User: The target is co-chaperonin GroES from Leptospira borgpetersenii serovar Hardjo-bovis: MASIKPLGDRVLVEPRQEAEEKIGSIFVPDTAKEKPQEGKVVEIGSGKYEDGKLVPLEVKVGDTVLYGKYSGTEIKSEGKEYLIIRESDILAVVKK

The starting antibody Fv, numbered sequentially along each chain, is: VH: QVQLQQSGAELMKPGASVKISCKATGYTITNHILAWVKQRPGHGLEWIGEIYAGEGEINYNEKFKGKATFTADTSSNTAYMQLSSLTSEDSAVYYCAREIVASPALGYWGQGTTLTVSS VL: DIQMTQTTSSLSASLGDRVTISCRASQDVDNELNWYQQKPDGTVKLLIYYADKLYSGVPSRFSGSGSGTDYSLTISNLEQEDIATYFCQQIYSYPRTFGGGTKLEIK

Computed backbone of the complex, before any changes:
């Protein structure tokens, strides 16, 4: 994993490649845009400033999250595919 | 690294069928949409359709319904496109291509398979 | 079907030039517009997705712009390796459709 640090309310996510985590088999959307994806939070930004105070993100490094499949911006590092998305693009944190 | 390796060139007679393979390495084919694209000499690129093998979801361009059939073999990590009832209009280079993570845009392309249909 | 039109089919330019390639959709595609490069040997690469997002590993001299029905690819500081044919593609609706391509040659 490269030393990429997202800024602000951004989150670096590694999309999950596991066969046993098949959200699509439980929820079958009609279009690819509607399909949620699981990913692992690899890094997080420092948060947003509101009234001069830092409001940190709700997600943490190591969390498994659900996000909209085609959110954000893709970054490749050392042959691995990552996404930079905003916290608002995260639909849920998956409970362990 | 993600790579798509297609089967070799084919020379076919009209009326025959052909099956073009696309072997994926560096990812599991059930995790991403794979598209098939046609390119005739002097013509642009034409989207044939796509398959999301993990969900068995297939979308064909209406122009190719009945002509093209997509399948996938998860044990060999290989996608296939069969073209039936070949005519000279099917002579083209055919590509398989995988979506990127952020978009259905096609970020990984096979090397292309040349099909020649002649009498 | 959404028709994608690249009115310029062939373009010549000099090394170091800035060139702009245009693409028009028959209807609004909401920035769901991609740009591809095809080298003379047939190799295809993604350059730009979602109208203006640079794909990882693509040189920053490539940029995309536009909205609605009108989109452009700009190549600044043209290099020899940029000899290729450039295609736009909409992914707003099925079927996905490509423009006819613009062949770039360097004098």
């Amino acid at each position: 994993m490269a030393s990429i640090k997202p800024l602000g309310d951004r989150v670096l996510v590694e999309p999950r490649q596991e066969a046993e985590e098949k959200i699509g088999s439980i929820f079958v959307p009609d279009t690819a845009k509607e399909k949620p994806q699981e990913g692992k939070v690899v890094e997080i930004g420092s948060g947003k400033y509101e009234d001069g105070k830092l409001v940190p993100l709700e997600v943490k490094v190591g969390d498994t999250v659900l996000y909209g499949k085609y959110s954000g911006t893709e970054i490749k590092s050392e042959g691995k595919e990552y996404l930079i998305i905003r916290e608002s693009d995260i639909l849920a944190v998956v409970k362990k | 690294q993600v790579q798509l390796q297609q089967s070799g060139a084919e020379l076919m007679k009209p009326g025959a069928s052909v099956k073009i393979s696309c072997k994926a390495t560096g990812y599991t084919i059930t995790n991403h949409i794979l598209a098939w694209v046609k390119q005739r000499p002097g013509h642009g690129l034409e989207w044939i359709g796509e398959i999301y093998a993990g969900e068995g979801e297939i979308n064909y361009n209406e122009k190719f319904k009945g002509k093209a059939t997509f399948t996938a073999d998860t044990s060999s990590n290989t996608a296939y496109m069969q073209l039936s009832s070949l005519t000279s209009e099917d002579s083209a280079v055919y590509y398989c291509a995988r979506e990127i993570v952020a978009s259905p845009a096609l970020g990984y392309w096979g090397q292309g398979t040349t099909l020649t249909v002649s009498s | 079907d959404i028709q994608m039109t690249q009115t310029t089919s062939s373009l010549s330019a000099s090394l170091g030039d800035r060139v702009t390639i245009s693409c028009r959709a028959s209807q609004d595609v909401d920035n769901e517009l991609n740009w591809y490069q095809q080298k003379p040997d047939g190799t295809v690469k993604l350059l730009i997705y979602y109208a203006d997002k640079l794909y990882s590993g693509v040189p920053s001299r490539f940029s995309g712009s536009g909205s609605g029905t009108d989109y452009s690819l700009t190549i600044s500081n043209l290099e020899q390796e940029d000899i290729a044919t450039y295609f736009c593609q909409q992914i707003y609706s099925y079927p996905r459709t490509f423009g006819g391509g613009t062949k770039l040659e360097i004098k």

All structures and binding outcomes here are computed, not measured.

What does heavy-chain A102Y with light-chain E32Q do?

Model: It gives a large predicted loss, with no reliable pose. In CDR-H3, A102 lies against target E74 and hydrogen-bonds to it through the backbone, so tyrosine may be too bulky. Glutamine also removes the charge that pairs light-chain E32 with target K33.

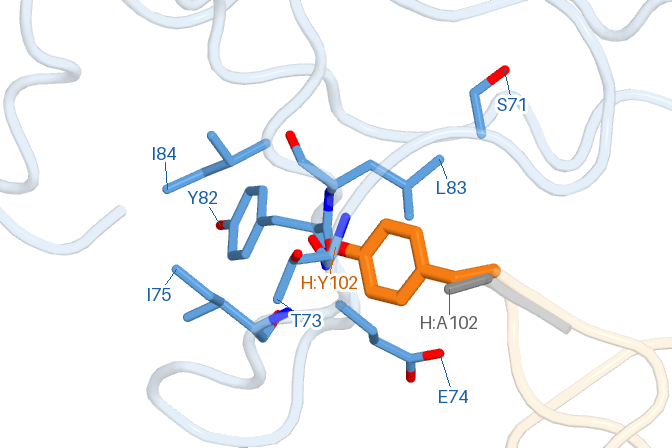
Heavy-chain A102Y overlaid on the earlier pose near target T73, E74 and L83, with the old side chain gray, the new orange and the target blue. Each close-up shows one of several predicted models, with close polar atoms joined by dashes; the text goes by what most predictions agree on, which may be fewer bonds.

User: What about heavy-chain E55Y/I100S/A102F?

Model: This is computed to be strongly unfavorable. E55 only grazes target K35, while I100 and A102 rest on target E74. The new placement is uncertain, but a second ring at 102 again suggests crowding.

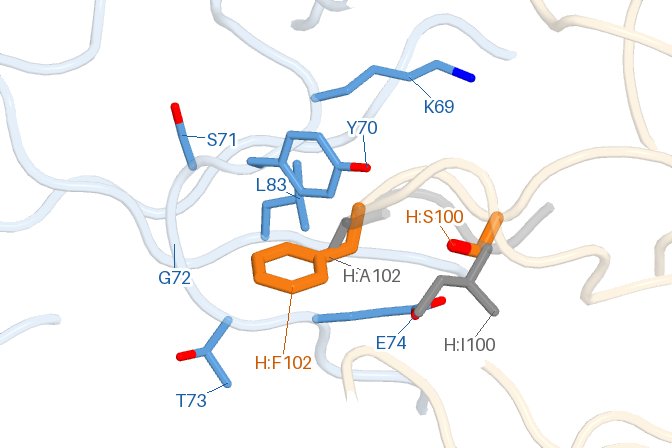
Heavy-chain A102F and I100S near target Y70 and E74.

User: And heavy-chain I33V/E57D/Y108R?

Model: The result is a predicted loss, without a dependable pose. I33 hardly touches the target, but shortening E57 may strain its salt bridge to target K35. Arginine could complement target E81, yet lacks the ring with which Y108 packs there while hydrogen-bonding.

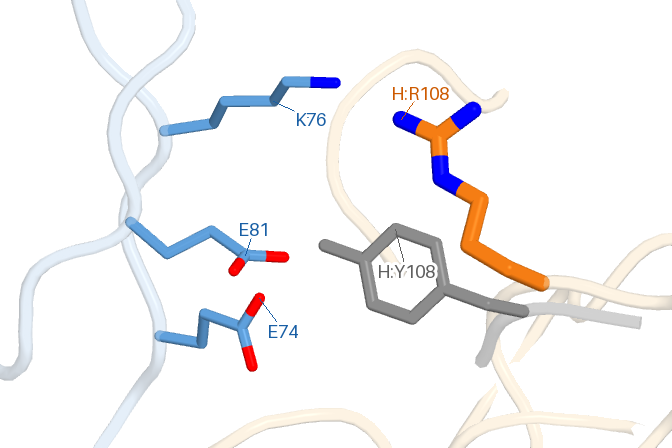
Heavy-chain Y108R near target E74, K76 and E81.

User: How does heavy-chain H32Y/V101W/S103W fare with light-chain K53H?

Model: A large loss is predicted, and the binding mode is unresolved. V101 nestles among target P15, E74, E81 and L83, where tryptophan may not fit. H32 and S103 make little contact, but light-chain K53's bond to the target G72 backbone is also at risk.

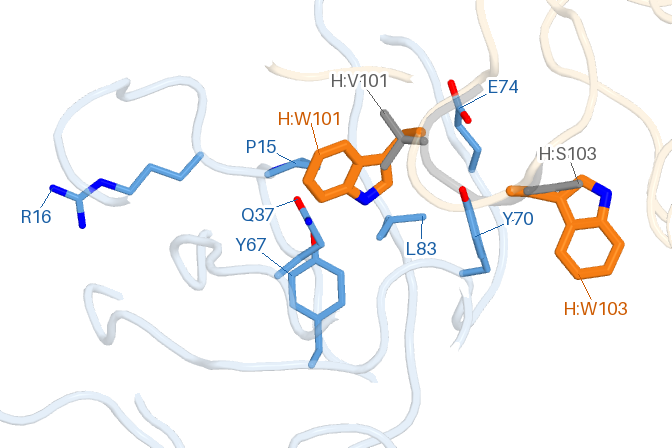
Heavy-chain V101W and S103W overlaid on the earlier pose near target P15, Y70 and L83.

User: What happens with heavy-chain P104M/Y108S?

Model: The pair is computed to be highly unfavorable and finds no convincing pose. P104 leans on target Y70 and may stiffen CDR-H3, which flexible methionine would not. Serine keeps a hydroxyl but probably cannot reach target E81.

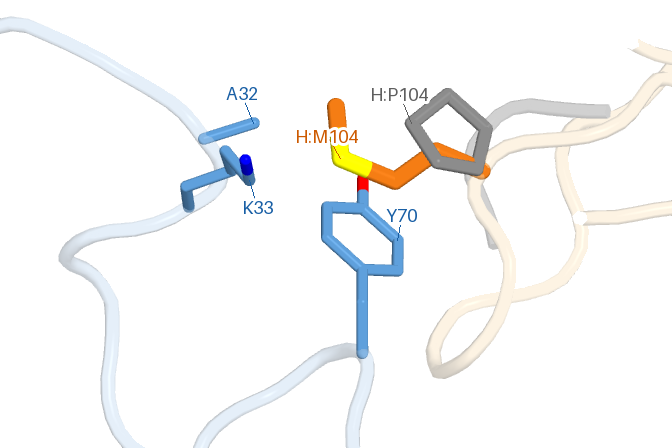
Heavy-chain P104M overlaid on the earlier pose near target K33 and Y70.

User: And heavy-chain P104F/Y108G?

Model: That is another large predicted loss with uncertain placement. Phenylalanine could in principle stack on target Y70, but proline's constraint goes, and glycine offers target E81 no side chain. Neither swap can be blamed alone.

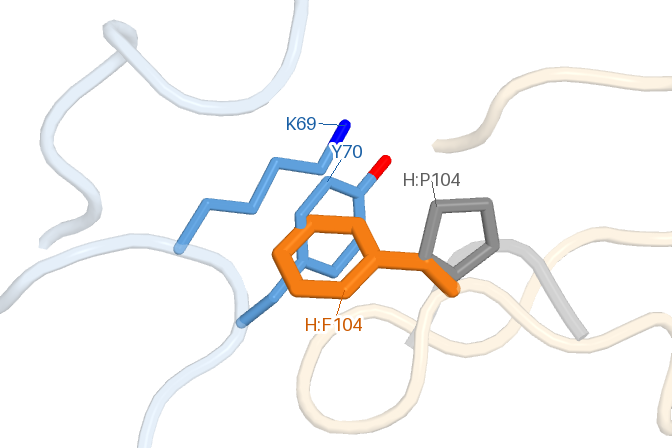
Heavy-chain P104F overlaid on the earlier pose near target K69 and Y70.

User: What about heavy-chain N31Q/V101T?

Model: The prediction is essentially unchanged, so the starting design remains the baseline. In CDR-H1, Q31 keeps the bond to the target Q17 backbone, adds bonds to R16 and K69, and packs along Q17 to A19. T101 trades packing on target P15 and E81 for a hydrogen bond to E81. These effects may cancel.

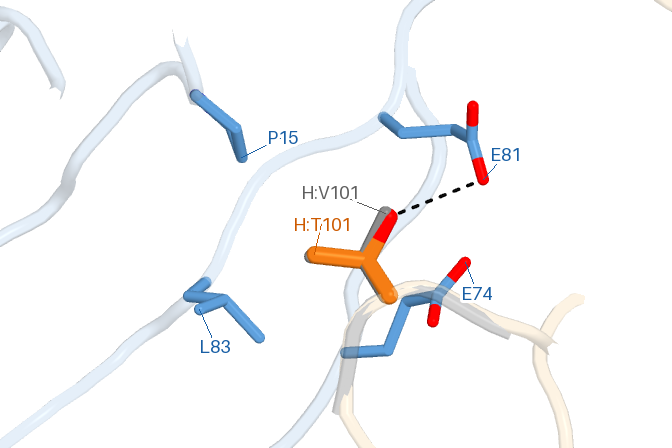
Heavy-chain V101T among target P15, E74, E81 and L83.

User: What does heavy-chain T28S/V101L do?

Model: It brings a predicted gain and becomes the baseline. L101 retains valine's contacts and also reaches target Y82, plausibly filling this partly hydrophobic patch better. S28 settles against target E18 and A19, where threonine had no stable contact. Either swap may contribute, although heavy-chain E57 loses its salt bridge to target K35.

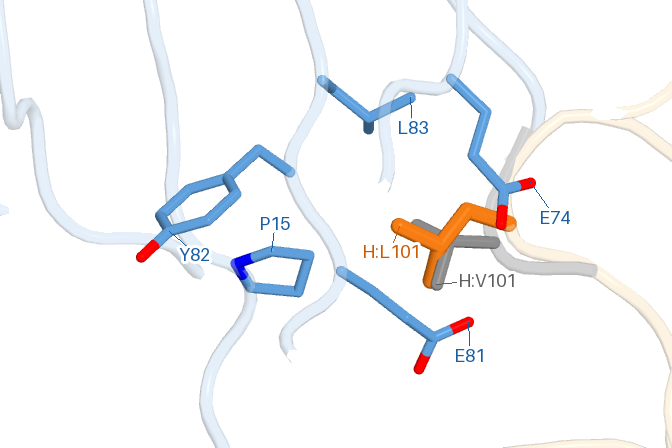
Heavy-chain V101L among target P15, E74, E81, Y82 and L83.

User: And heavy-chain E55D/I100A/A102S on top of that?

Model: These swaps are computed to be favorable and join the baseline. S102 hydrogen-bonds to the backbone of target G72 and E74, where alanine bonded only to E74, so a small hydroxyl seems to suit that edge. Position 100 stays peripheral, and D55 gives up the salt bridge to target K35. Elsewhere, heavy-chain Q1, V2 and Y108 gain contacts with target G79, E81 and E74, respectively.

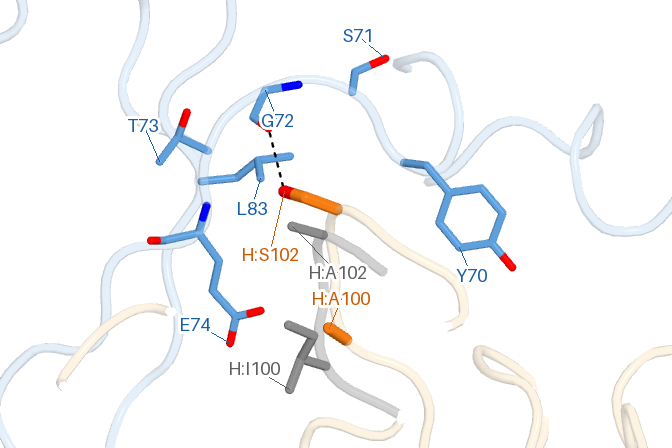
Heavy-chain A102S and I100A near target Y70, G72 and E74.

User: How about heavy-chain T30A/I33M/L101A?

Model: The predicted loss is large. T30 and I33 give up only glancing contacts, whereas A101 holds target E74 but loses P15, E81 and L83. That emptied patch is the likeliest cause, and new bonds to target K69 and K35 do not compensate.

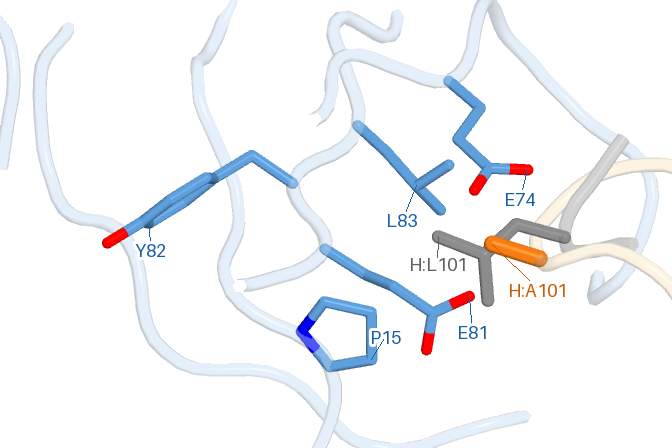
Heavy-chain L101A near target P15, E81 and L83.

User: And heavy-chain S28D/N31D/L101A?

Model: This design is computed to be very unfavorable. The pose shifts, and all three positions lose steady contact. S28 and N31 held the target's R16 to E20 loop, whose glutamates may repel two aspartates, while A101 again removes leucine's packing.

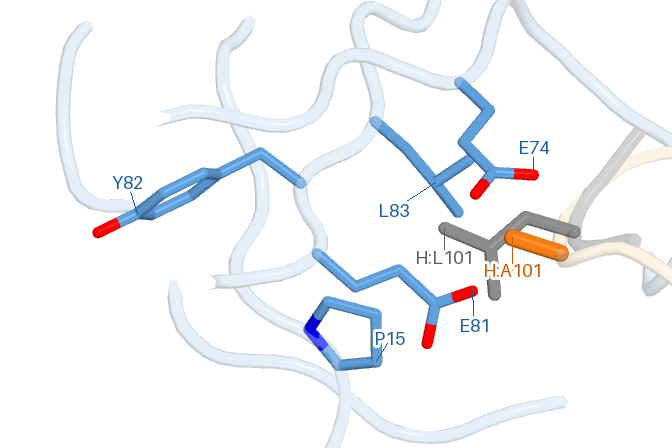
Heavy-chain L101A with target P15, E74, Y82 and L83.

User: What comes of heavy-chain H32T/E99T?

Model: A large predicted loss follows. H32 merely brushed target Q37, but E99 formed a salt bridge with target K69 and both hydrogen-bonded to and packed against Y70. Short, neutral T99 only skims Y70, which probably explains most of the drop.

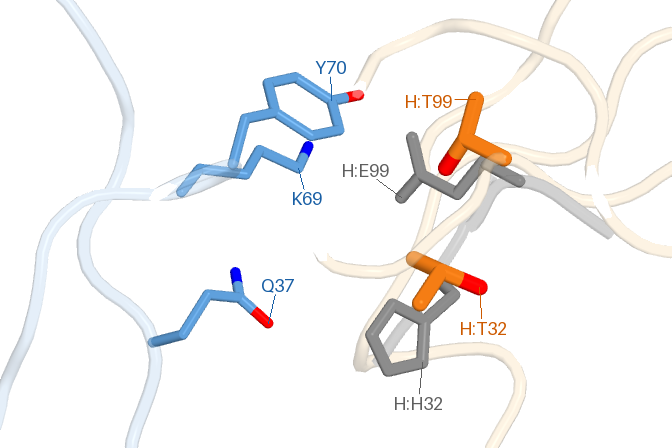
Heavy-chain E99T and H32T near target Q37, K69 and Y70.

User: What about heavy-chain R98K/A100N?

Model: It is computed to be strongly unfavorable, with no trustworthy pose. Lysine keeps the charge but may miss the geometry of arginine's salt bridge to target E81. A100 has little target contact, so asparagine's role is unclear.

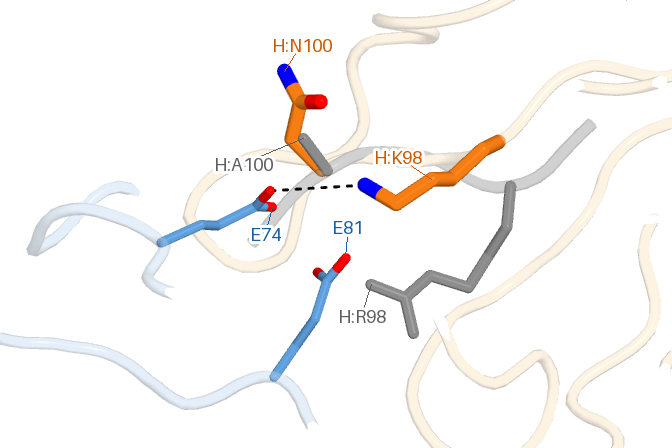
Heavy-chain R98K and A100N near target E74 and E81.

User: And heavy-chain I33L/Y52K/A100I/S102V?

Model: Together they yield a predicted gain, making a new baseline. In CDR-H2, K52 replaces packing on target K35 with a salt bridge to E34. V102 exchanges serine's hydrogen bonds for packing on target T73 and E74, suggesting that compact size matters more there than polarity. L33 and the restored I100 make little or no contact, and no swap is tested alone.

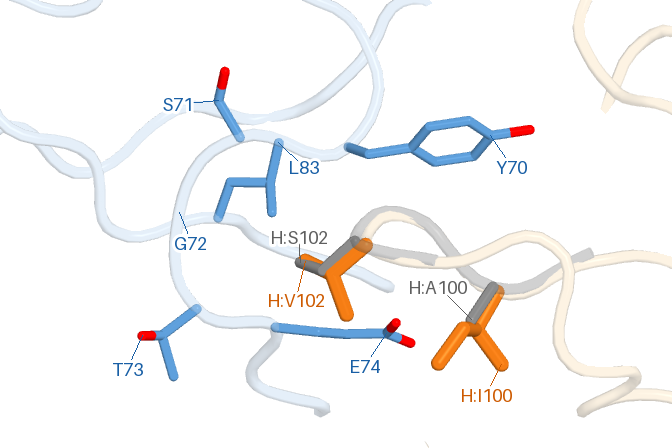
Heavy-chain S102V and A100I near target Y70, T73 and E74.

User: How does heavy-chain Y27W/N31V/S103P do with light-chain S56G?

Model: The outcome is a large predicted loss, and the pose is undetermined. Valine cannot make N31's side-chain bonds to the backbone of target R16 and E18, and glycine lacks the hydroxyl light-chain S56 offers the target K76 backbone. Y27 and S103 are marginal contacts, though proline could distort CDR-H3.

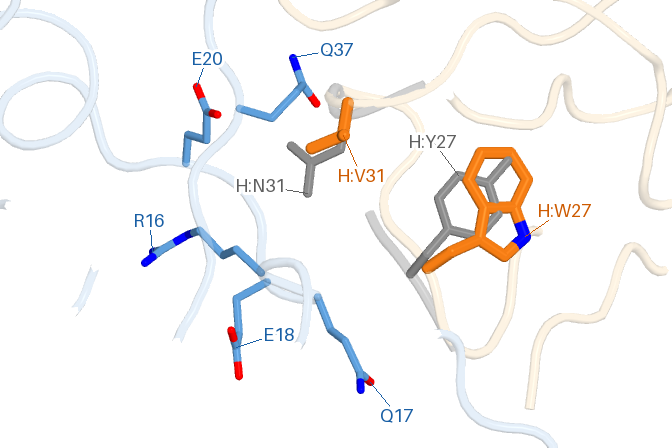
Heavy-chain N31V and Y27W overlaid on the earlier pose near target R16, Q17 and E18.

User: And heavy-chain S28G/N31P/L33V?

Model: The combination is computed to be unfavorable. G28 loses the backbone bond to target Q17 and the packing on E18 and A19, while P31 loses the bonds to R16 and E18. V33 adds only faint contact, and heavy-chain E99's salt bridge to target K69 disappears. Loosening CDR-H1 seems to cost more than a new bridge from heavy-chain D55 to target K35 returns.

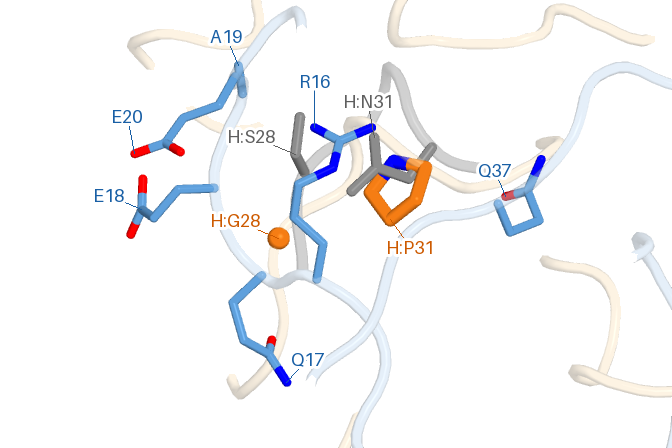
Heavy-chain N31P and S28G beside target R16 to E20.

User: What about heavy-chain I100L/L101I with light-chain S56A?

Model: A large loss is predicted, with no credible pose. Isoleucine may fit the target's P15 and L83 patch less well than leucine, but branching alone is a weak explanation, since valine and threonine are tolerated at 101. Light-chain A56 also lacks the hydroxyl for the target K76 backbone. I100 makes little contact, and the cause remains open.

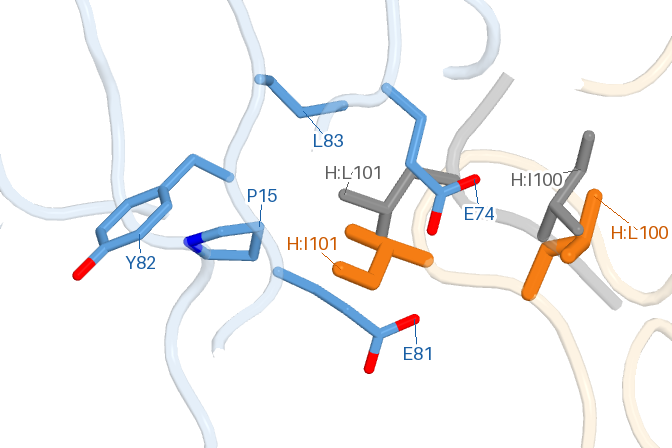
Heavy-chain L101I and I100L near target P15, E74 and L83.

User: Which design is best overall?

Model: The baseline carrying heavy-chain T28S/I33L/Y52K/E55D/V101L/A102V is best, with a large predicted gain over the start and a confidently modelled interface. Its sequence is: VH: QVQLQQSGAELMKPGASVKISCKATGYSITNHLLAWVKQRPGHGLEWIGEIKAGDGEINYNEKFKGKATFTADTSSNTAYMQLSSLTSEDSAVYYCAREILVSPALGYWGQGTTLTVSS VL: DIQMTQTTSSLSASLGDRVTISCRASQDVDNELNWYQQKPDGTVKLLIYYADKLYSGVPSRFSGSGSGTDYSLTISNLEQEDIATYFCQQIYSYPRTFGGGTKLEIK

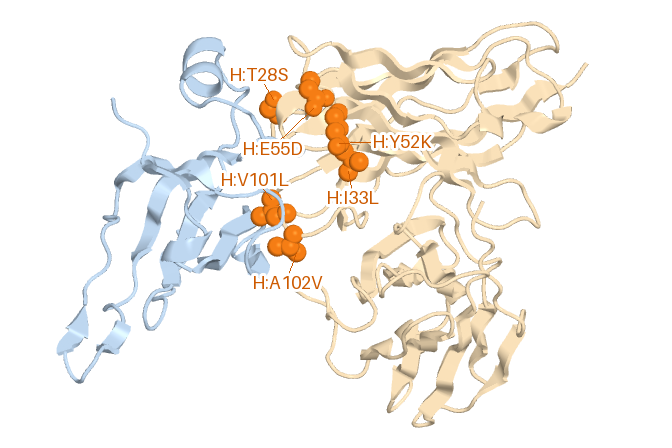
The final complex, with the target pale blue, the binder pale orange and side chains that differ from the start as orange spheres.

User: What does this target want from a binder?

Model: The predictions favor an interface centered on CDR-H3. On the heavy chain, that means leucine at 101 against target P15, E74, E81 and L83, and a compact valine or serine at 102 beside target E74. They favor keeping R98 and Y108 on target E81, E99 on target K69 and Y70, and P104 against that same Y70.

Around this core, they favor neutral, polar heavy-chain residues at 28 and 31 along the target's R16 to A19 loop, and heavy-chain K52 opposite target E34. Light-chain Y55 and S56 supply hydrogen bonds around target E74 and K76, while salt bridges to target K35 appear dispensable.

The predictions argue against aromatic bulk at heavy-chain 101 or 102, alanine at 101, acids facing the target's E18 loop, and replacing heavy-chain R98, E99, P104 or Y108. Because every design combines swaps, each single-position preference remains an inference.